# Side chains at a nanobody interface with RidA

Target, the bacterial enamine deaminase RidA: MERIGTREIAGARAAEAVATEDLIFFSGITAKDTSLSAADQTSWCLQRLDQLLEQLGEDQGSVLMIHIWLSDMRYFGAMNKAWNHWIDKENPPARTCVSGELHRPDILVEVVATAARTAGTEGR

Starting binder, a 124-residue nanobody: EVQLLESGGGEVQPGGSLRLSCAASGFKFRYSYYSWYRQAPGKQREWVSYISRGGITVYAESVKGRFTISRDNAKNTLYLQMSSLRAEDTAVYYCAKTEFLLTDDGIRPFPYVWGQGTLVTVKP

Predicted structure:
């Protein structure tokens, strides 16, 4: 079991990612600058996910499921613009999008991902 | 090793067409972002076009409507189709792999892997 980025996250100790032999679970990702538009907050989250995947030897093709949380569904179109910029249209993950109150009012988007682990079984 | 190799440059008459290729190796082509740049004699290197992972394209105003960027993920190759060529298009053309740097206030594009360039000459 491997943990990446164990630290205080929103006032609680958590890891940014936890990997088993087969699966990777990511903590919810929110943008560092919450004054950004919903599209830019979404892009920040997706690029951060890319960084975390890379640290584990993975890429977008390993992502199985993404839950998108919006503070309000009026941001759905803006979120989708950022998504369509980032997504490999031929190998997309499963996705769901819901709205809800996020833990601070200017957080517009939170991204929660689960990925498969493939690099941990090669070249050990 | 990460490598980009341009080809397809040459001499062409005004109004003519060329197709540039950029063959990639040493990384997963489909999960990256790409740009074309060019450098005319005595000038700074300038951005020409960009293509996202999802196939969203952007063009410099000077080439809009004449140049088309595309990618073939199965062949690990980036293309620039150039038409209606003018003398001002004479330059060495470079492909670049673009990363996005996360900052406290947003995301900044950063072209960091470059090819060696291919010369395009449009005769007067």

The site on RidA spanned helices bearing Trp44, Gln47, Asp50 and His85, together with loops rich in charged residues. All three of the nanobody's binding loops, CDR1 to CDR3, reached it. Residues are numbered sequentially along each chain, without an antibody numbering scheme.

Each mutant was made from the running best binder and compared with it. All structures and binding effects here were computed rather than measured.

## 1. Arg53 to Trp, Leu102 to Trp

Upon mutation of Arg53 and Leu102 to Trp, the complex was predicted to form far less readily. In CDR2, Arg53 had made a salt bridge with target Asp50, while Leu102 in CDR3 had rested against target Trp44, Gln47, Arg48 and Gln51. The mutant had no reliable placement. Lost charge or added bulk could have been responsible.

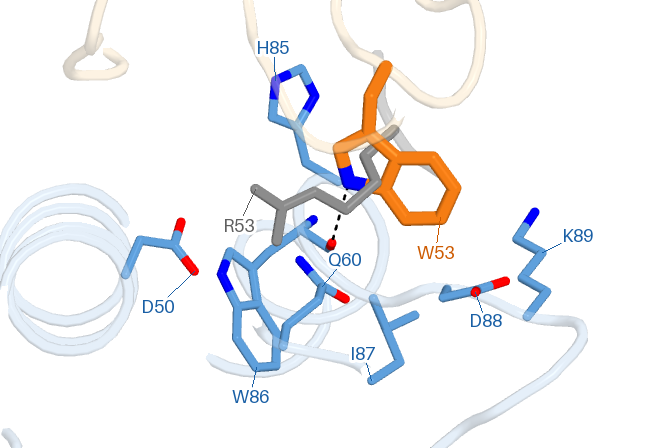
Arg53 to Trp near target Asp50, Trp86 and Ile87, with the old side chain gray, the new one orange and target residues blue. Dashes in these pictures mark polar contacts in a single prediction; the text goes by what most predictions agree on, which may be fewer bonds.

## 2. Ile56 to Asp

With Ile56 to Asp, predicted affinity fell steeply. This CDR2 isoleucine had lain against target Asn84 and His85, and no dependable complex emerged after the change. A carboxylate, which is costly to strip of water, probably suited that surface poorly.

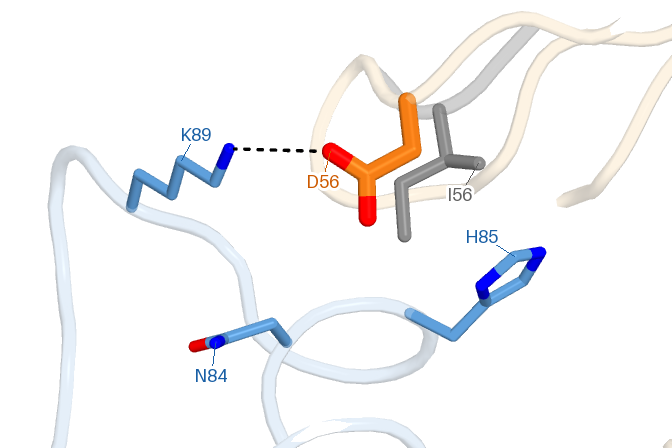
Ile56 to Asp beside target Asn84, His85 and Lys89.

## 3. Arg53 to Lys, Asp105 to Glu

The mutant combining Arg53 to Lys with Asp105 to Glu ranked far below the running best in the predictions. Besides its salt bridge, Arg53 had hydrogen-bonded to the backbone of target Trp86, whereas Asp105 in CDR3 had only grazed target Asp33 and Leu36. The new contacts were uncertain. Lysine kept the charge but lacked arginine's flat, multi-donor guanidinium group, a plausible cause that the pairing left unproven.

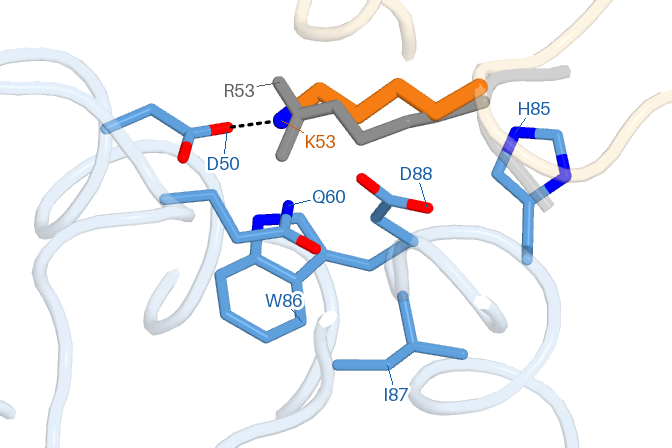
Arg53 to Lys near target Asp50, Trp86 and Ile87.

## 4. Tyr33 to His

Were Tyr33 to His adopted, the target was expected to be held far more weakly. Tyr33 in CDR1 had hydrogen-bonded to target Gln47 and leaned on His85. No trustworthy arrangement was found with histidine, which was perhaps too short to do both jobs.

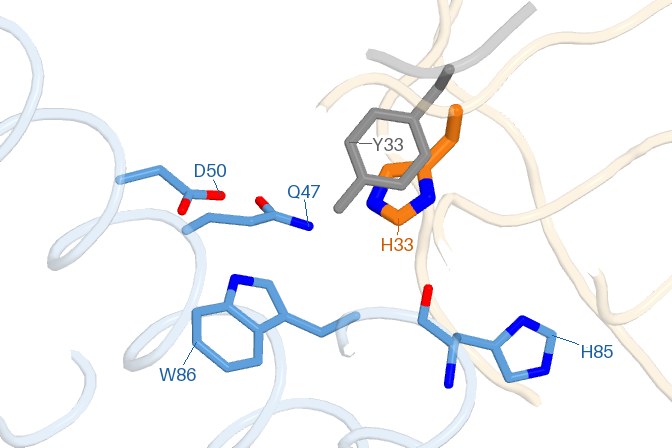
Tyr33 to His near target Gln47 and His85.

## 5. Asp105 to Asn

Upon mutation of Asp105 to Asn, the modelled complex formed more readily. Asparagine brushed target Asp33 and Leu36 just as aspartate had, and binder Ile107 gained contact with target Gln47. Removing a negative charge near Asp33 may have eased repulsion. This mutant became the running best.

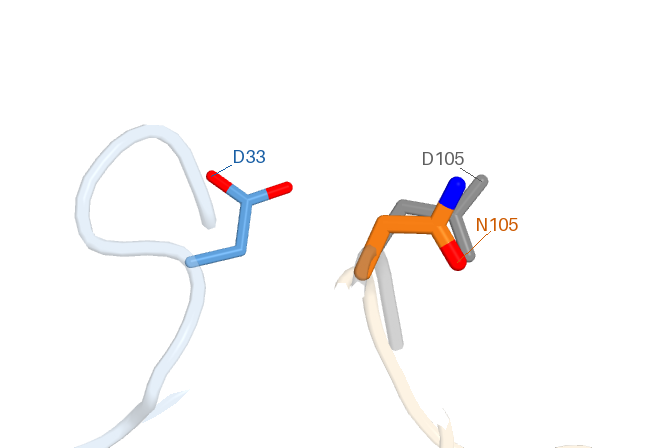
Asp105 to Asn beside target Asp33.

## 6. Gly106 to Ile

With Gly106 to Ile, computed affinity fell. The CDR3 glycine had skimmed target Leu36 and Trp44, and isoleucine found no lasting partner. Although new contacts appeared elsewhere, binder Tyr33 lost its hydrogen bond to target Gln47, and binder Ser52 and Gly54 lost theirs to the target's His85 backbone. The loop may have needed glycine's conformational freedom.

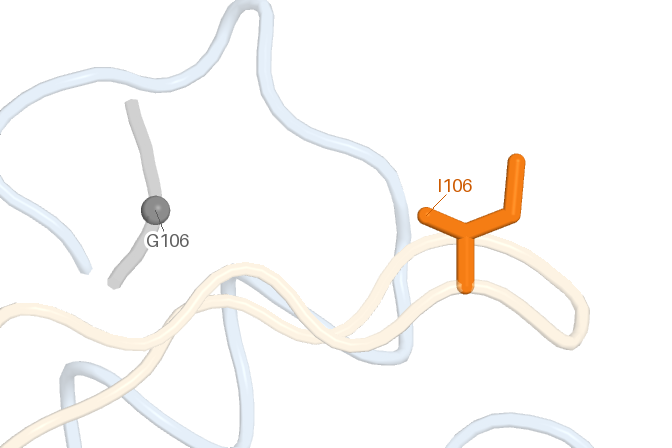
Gly106 to Ile, with the old binder superimposed on the new pose.

## 7. Ser32 to Tyr, Thr103 to Ser

Together, Ser32 to Tyr and Thr103 to Ser were predicted to trail the running best by a wide margin. Ser32 in CDR1 had made no stable target contact, while the backbone of Thr103 in CDR3 had hydrogen-bonded to target Trp44. The mutant could not be placed reliably. Crowding by tyrosine or a looser CDR3 was conceivable, but the contacts did not explain the loss.

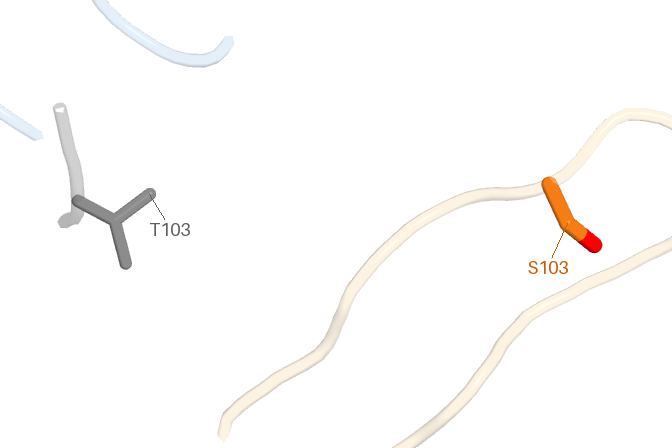
Thr103 to Ser, with the mutant superimposed on the earlier pose.

## 8. Thr98 to Ile, Ile107 to Val

Adopting Thr98 to Ile and Ile107 to Val was expected to tighten the hold on the target. Both lay in CDR3, where position 98 had no steady partner before or after. Val107 kept isoleucine's packing against target Trp44 and Gln47 but gave up Ser43. The contacts offered no clear reason for the gain, and neither mutation could be credited alone. Both were carried forward.

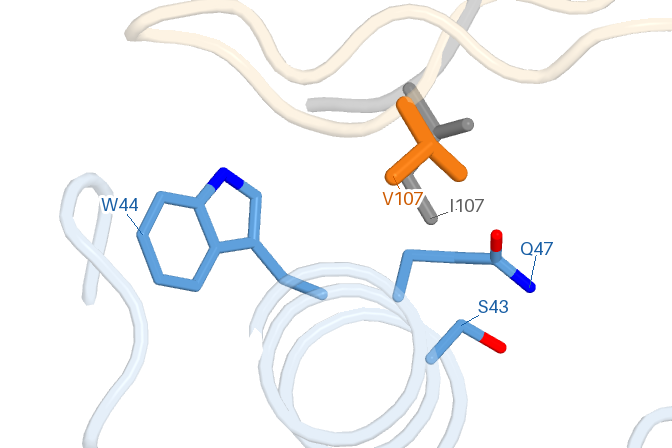
Ile107 to Val near target Ser43, Trp44 and Gln47.

## 9. Tyr31 to Gln, Phe100 to Pro

Upon mutation of Tyr31 to Gln and Phe100 to Pro, the complex was predicted to form much less readily. Tyr31 in CDR1 had covered target Asp59, Gln60 and Asp88 and hydrogen-bonded to the Gly61 backbone, but glutamine reached only Asp59. In CDR3, proline traded packing against target Gln47 and His85 for a backbone hydrogen bond to Gln47. The binder shifted and lost hydrogen bonds from its Tyr33, Ser52 and Gly54, suggesting that one or both rings had helped seat it.

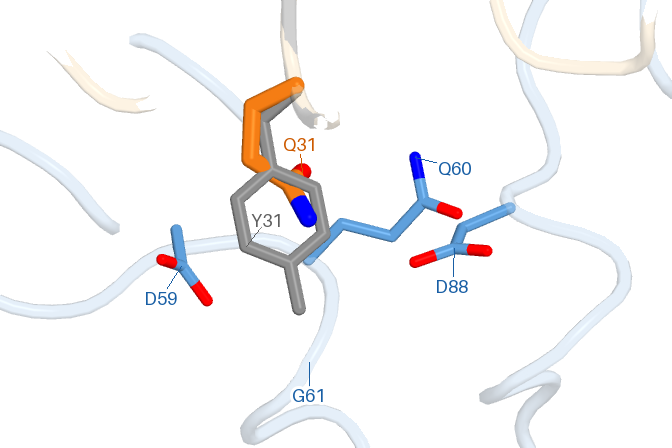
Tyr31 to Gln near target Asp59, Gln60, Gly61 and Asp88.

## 10. Tyr31 to Phe, Tyr50 to Gly

With Tyr31 to Phe and Tyr50 to Gly, modelled affinity dropped. Phenylalanine preserved the packing but lost the hydrogen bond to target Gly61. Glycine in CDR2 removed both packing and a hydrogen bond at target His85, against which binder Tyr33 also stopped packing. Uncovering His85 plausibly contributed, though the two effects were not separated.

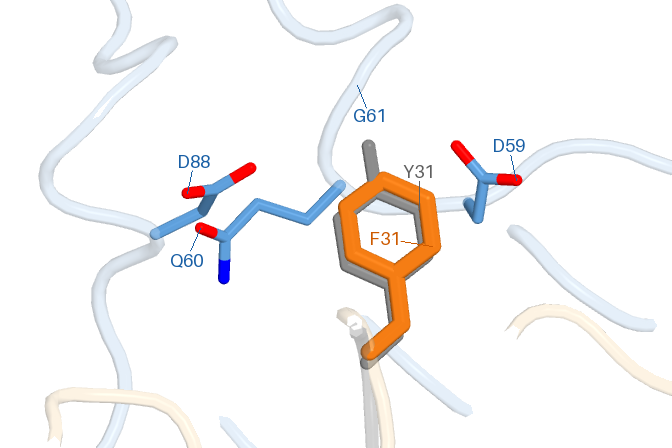
Tyr31 to Phe near target Asp59, Gln60, Gly61 and Asp88.

## 11. Arg53 to Glu, Gly54 to Glu

The pairing of Arg53 to Glu with Gly54 to Glu greatly underperformed the running best in the predictions. Arg53 had paired with target Asp50, and the Gly54 backbone had hydrogen-bonded to target His85, Ile87 and Lys89. No convincing complex remained. Reversed charge probably repelled Asp50, and a side chain at 54 may have obstructed the close backbone approach.

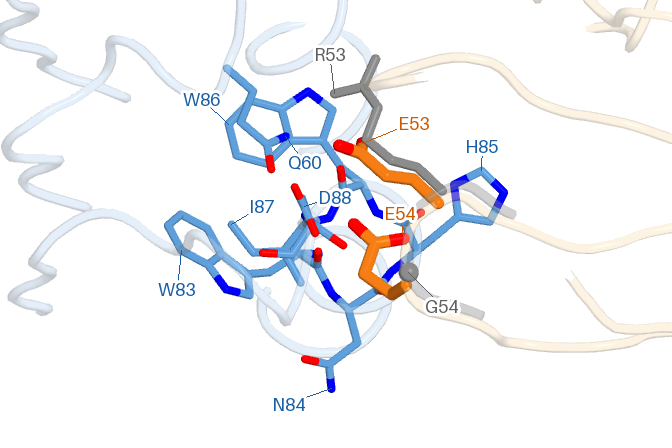
Arg53 to Glu and Gly54 to Glu, superimposed on the earlier pose near target His85, Trp86 and Ile87.

## 12. Ile56 to His, Leu102 to Asp

Were Ile56 to His and Leu102 to Asp adopted, a far weaker hold was predicted. Ile56 by now touched target Asn84 and His85 only lightly, but Leu102 still nestled along the target helix from Trp44 to Gln51. The mutant's placement was unresolved. Putting a charge into leucine's niche seemed the likelier cause.

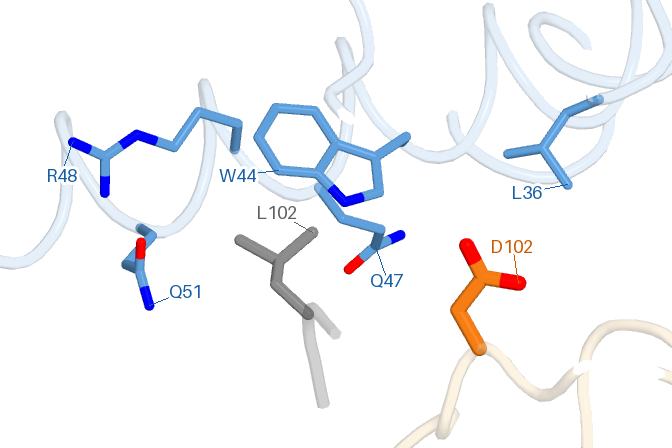
Leu102 to Asp, superimposed on the earlier pose near target Trp44, Gln47, Arg48 and Gln51.

## 13. Arg30 to Lys, Asn105 to Val

Upon mutation of Arg30 to Lys and Asn105 to Val, the computed complex formed far less readily. Arg30 in CDR1 had made salt bridges with target Asp88 and Glu90, and lysine retained only the one to Asp88. Valine grazed the same residues as asparagine. The lost bridge was the visible difference, although valine could also have strained CDR3.

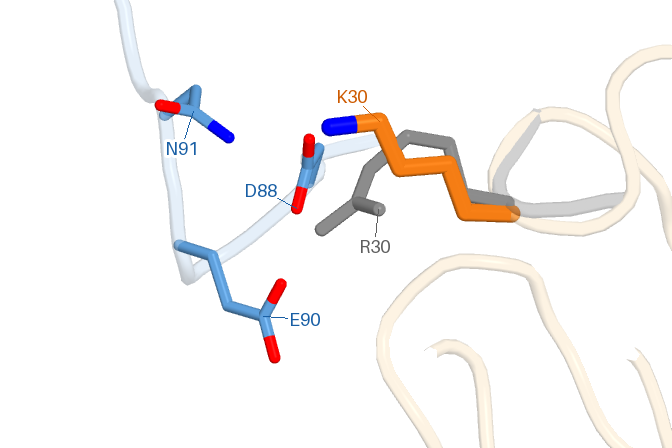
Arg30 to Lys near target Asp88, Glu90 and Asn91.

## 14. Tyr33 to Phe, Leu102 to Phe

With Tyr33 to Phe and Leu102 to Phe, predicted affinity fell sharply. Lacking a hydroxyl, Phe33 still met target His85 but made no hydrogen bond to Gln47. Phe102 kept target Trp44 and Gln47 but exchanged Arg48 and Gln51 for Ser43. Binder Thr103 lost its bond to target Trp44, and binder Asp104 its salt bridge with target Lys32, suggesting that CDR3 had been displaced.

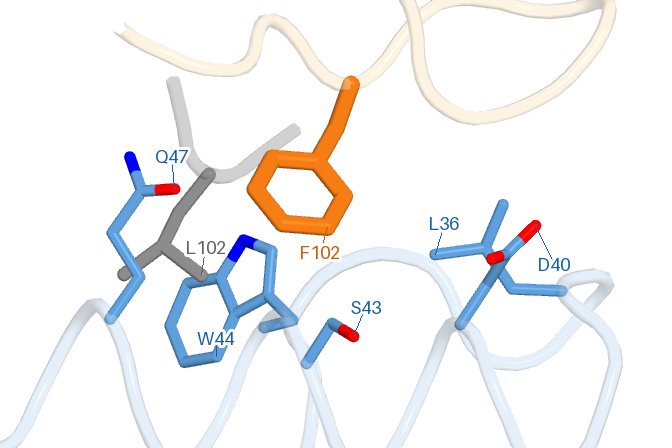
Leu102 to Phe near target Ser43, Trp44 and Gln47, with the old binder superimposed on the new pose.

## 15. Val58 to Tyr, Tyr112 to Asp

The mutant carrying Val58 to Tyr and Tyr112 to Asp was predicted to outperform the running best. In CDR2, Tyr58 just reached target Lys81, where valine had had no stable contact. Position 112 in CDR3 lacked a steady partner in either form. So faint a contact did not explain the gain, and both mutations were kept.

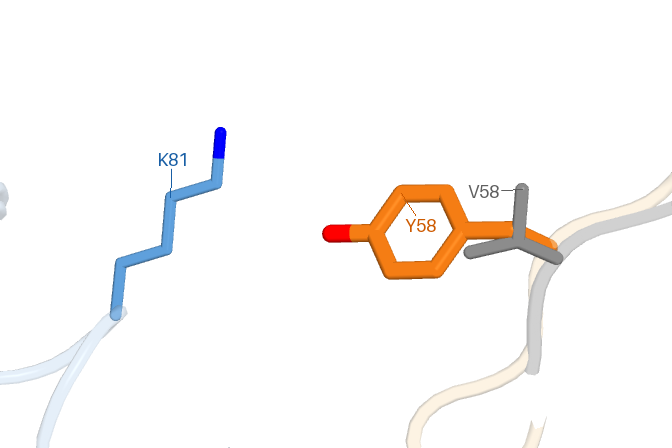
Val58 to Tyr beside target Lys81.

## 16. Tyr50 to Trp, Thr103 to Ala

Adopting Tyr50 to Trp and Thr103 to Ala was expected to loosen the hold greatly. Tryptophan lay against target His85 without tyrosine's hydrogen bond, and the backbone at binder position 103 switched from target Trp44 to Asp40. The binder shifted, its Tyr58 gaining a hydrogen bond to His85 while its Tyr33 and Ser52 lost theirs to the target. Either mutation could have unseated it.

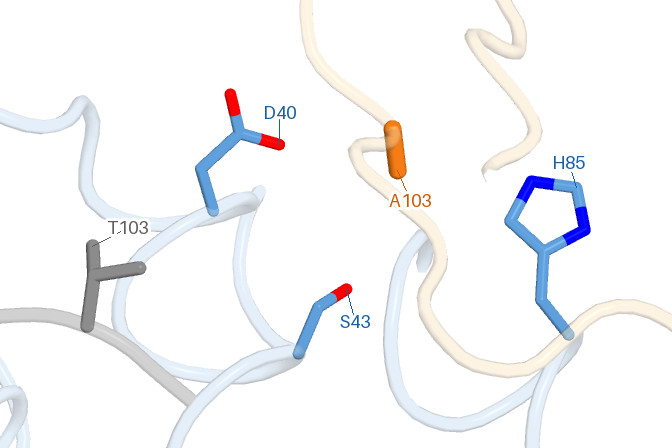
Thr103 to Ala near target Asp40, Ser43 and His85, with the old binder superimposed on the new pose.

## The best design and what RidA wanted

Mutant 15 was best overall, ranking far above the start in the predictions. It carried Val58 to Tyr, Thr98 to Ile, Asp105 to Asn, Ile107 to Val and Tyr112 to Asp.

Its sequence: EVQLLESGGGEVQPGGSLRLSCAASGFKFRYSYYSWYRQAPGKQREWVSYISRGGITYYAESVKGRFTISRDNAKNTLYLQMSSLRAEDTAVYYCAKIEFLLTDNGVRPFPDVWGQGTLVTVKP

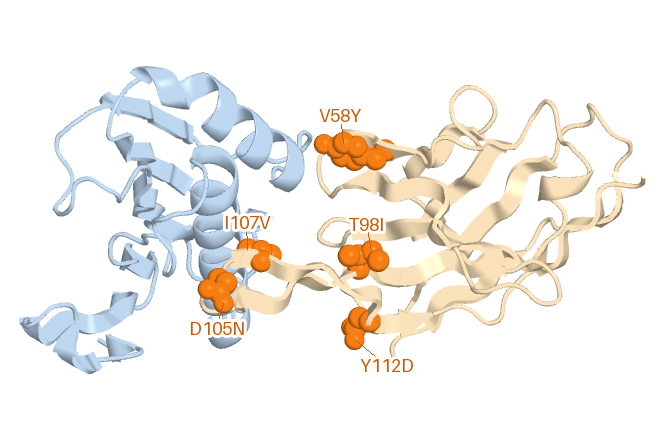
The final complex, with the target pale blue, the binder pale orange and side chains differing from the start as orange spheres.

The predictions favored arginine at binder positions 30 and 53, facing target Asp88 and Glu90, and Asp50, respectively. They favored tyrosines that both packed and hydrogen-bonded: Tyr31 near target Gly61, and Tyr33 and Tyr50 around target His85. The preferred binder also kept Gly54 for backbone bonds and nonpolar Ile56. In CDR3, it set Phe100, Leu102 and Val107 against the target helix bearing Trp44 and Gln47, retained Thr103 and Gly106, and paired Asp104 with target Lys32. Many of these preferences came from paired mutations and remained tentative individually.

Predicted gains came with changes mostly at or beyond the rim, most clearly neutral asparagine at 105. The predictions argued against acids at binder positions 53, 54, 56 and 102, large rings at 102, and even seemingly mild replacements of the interface arginines and tyrosines.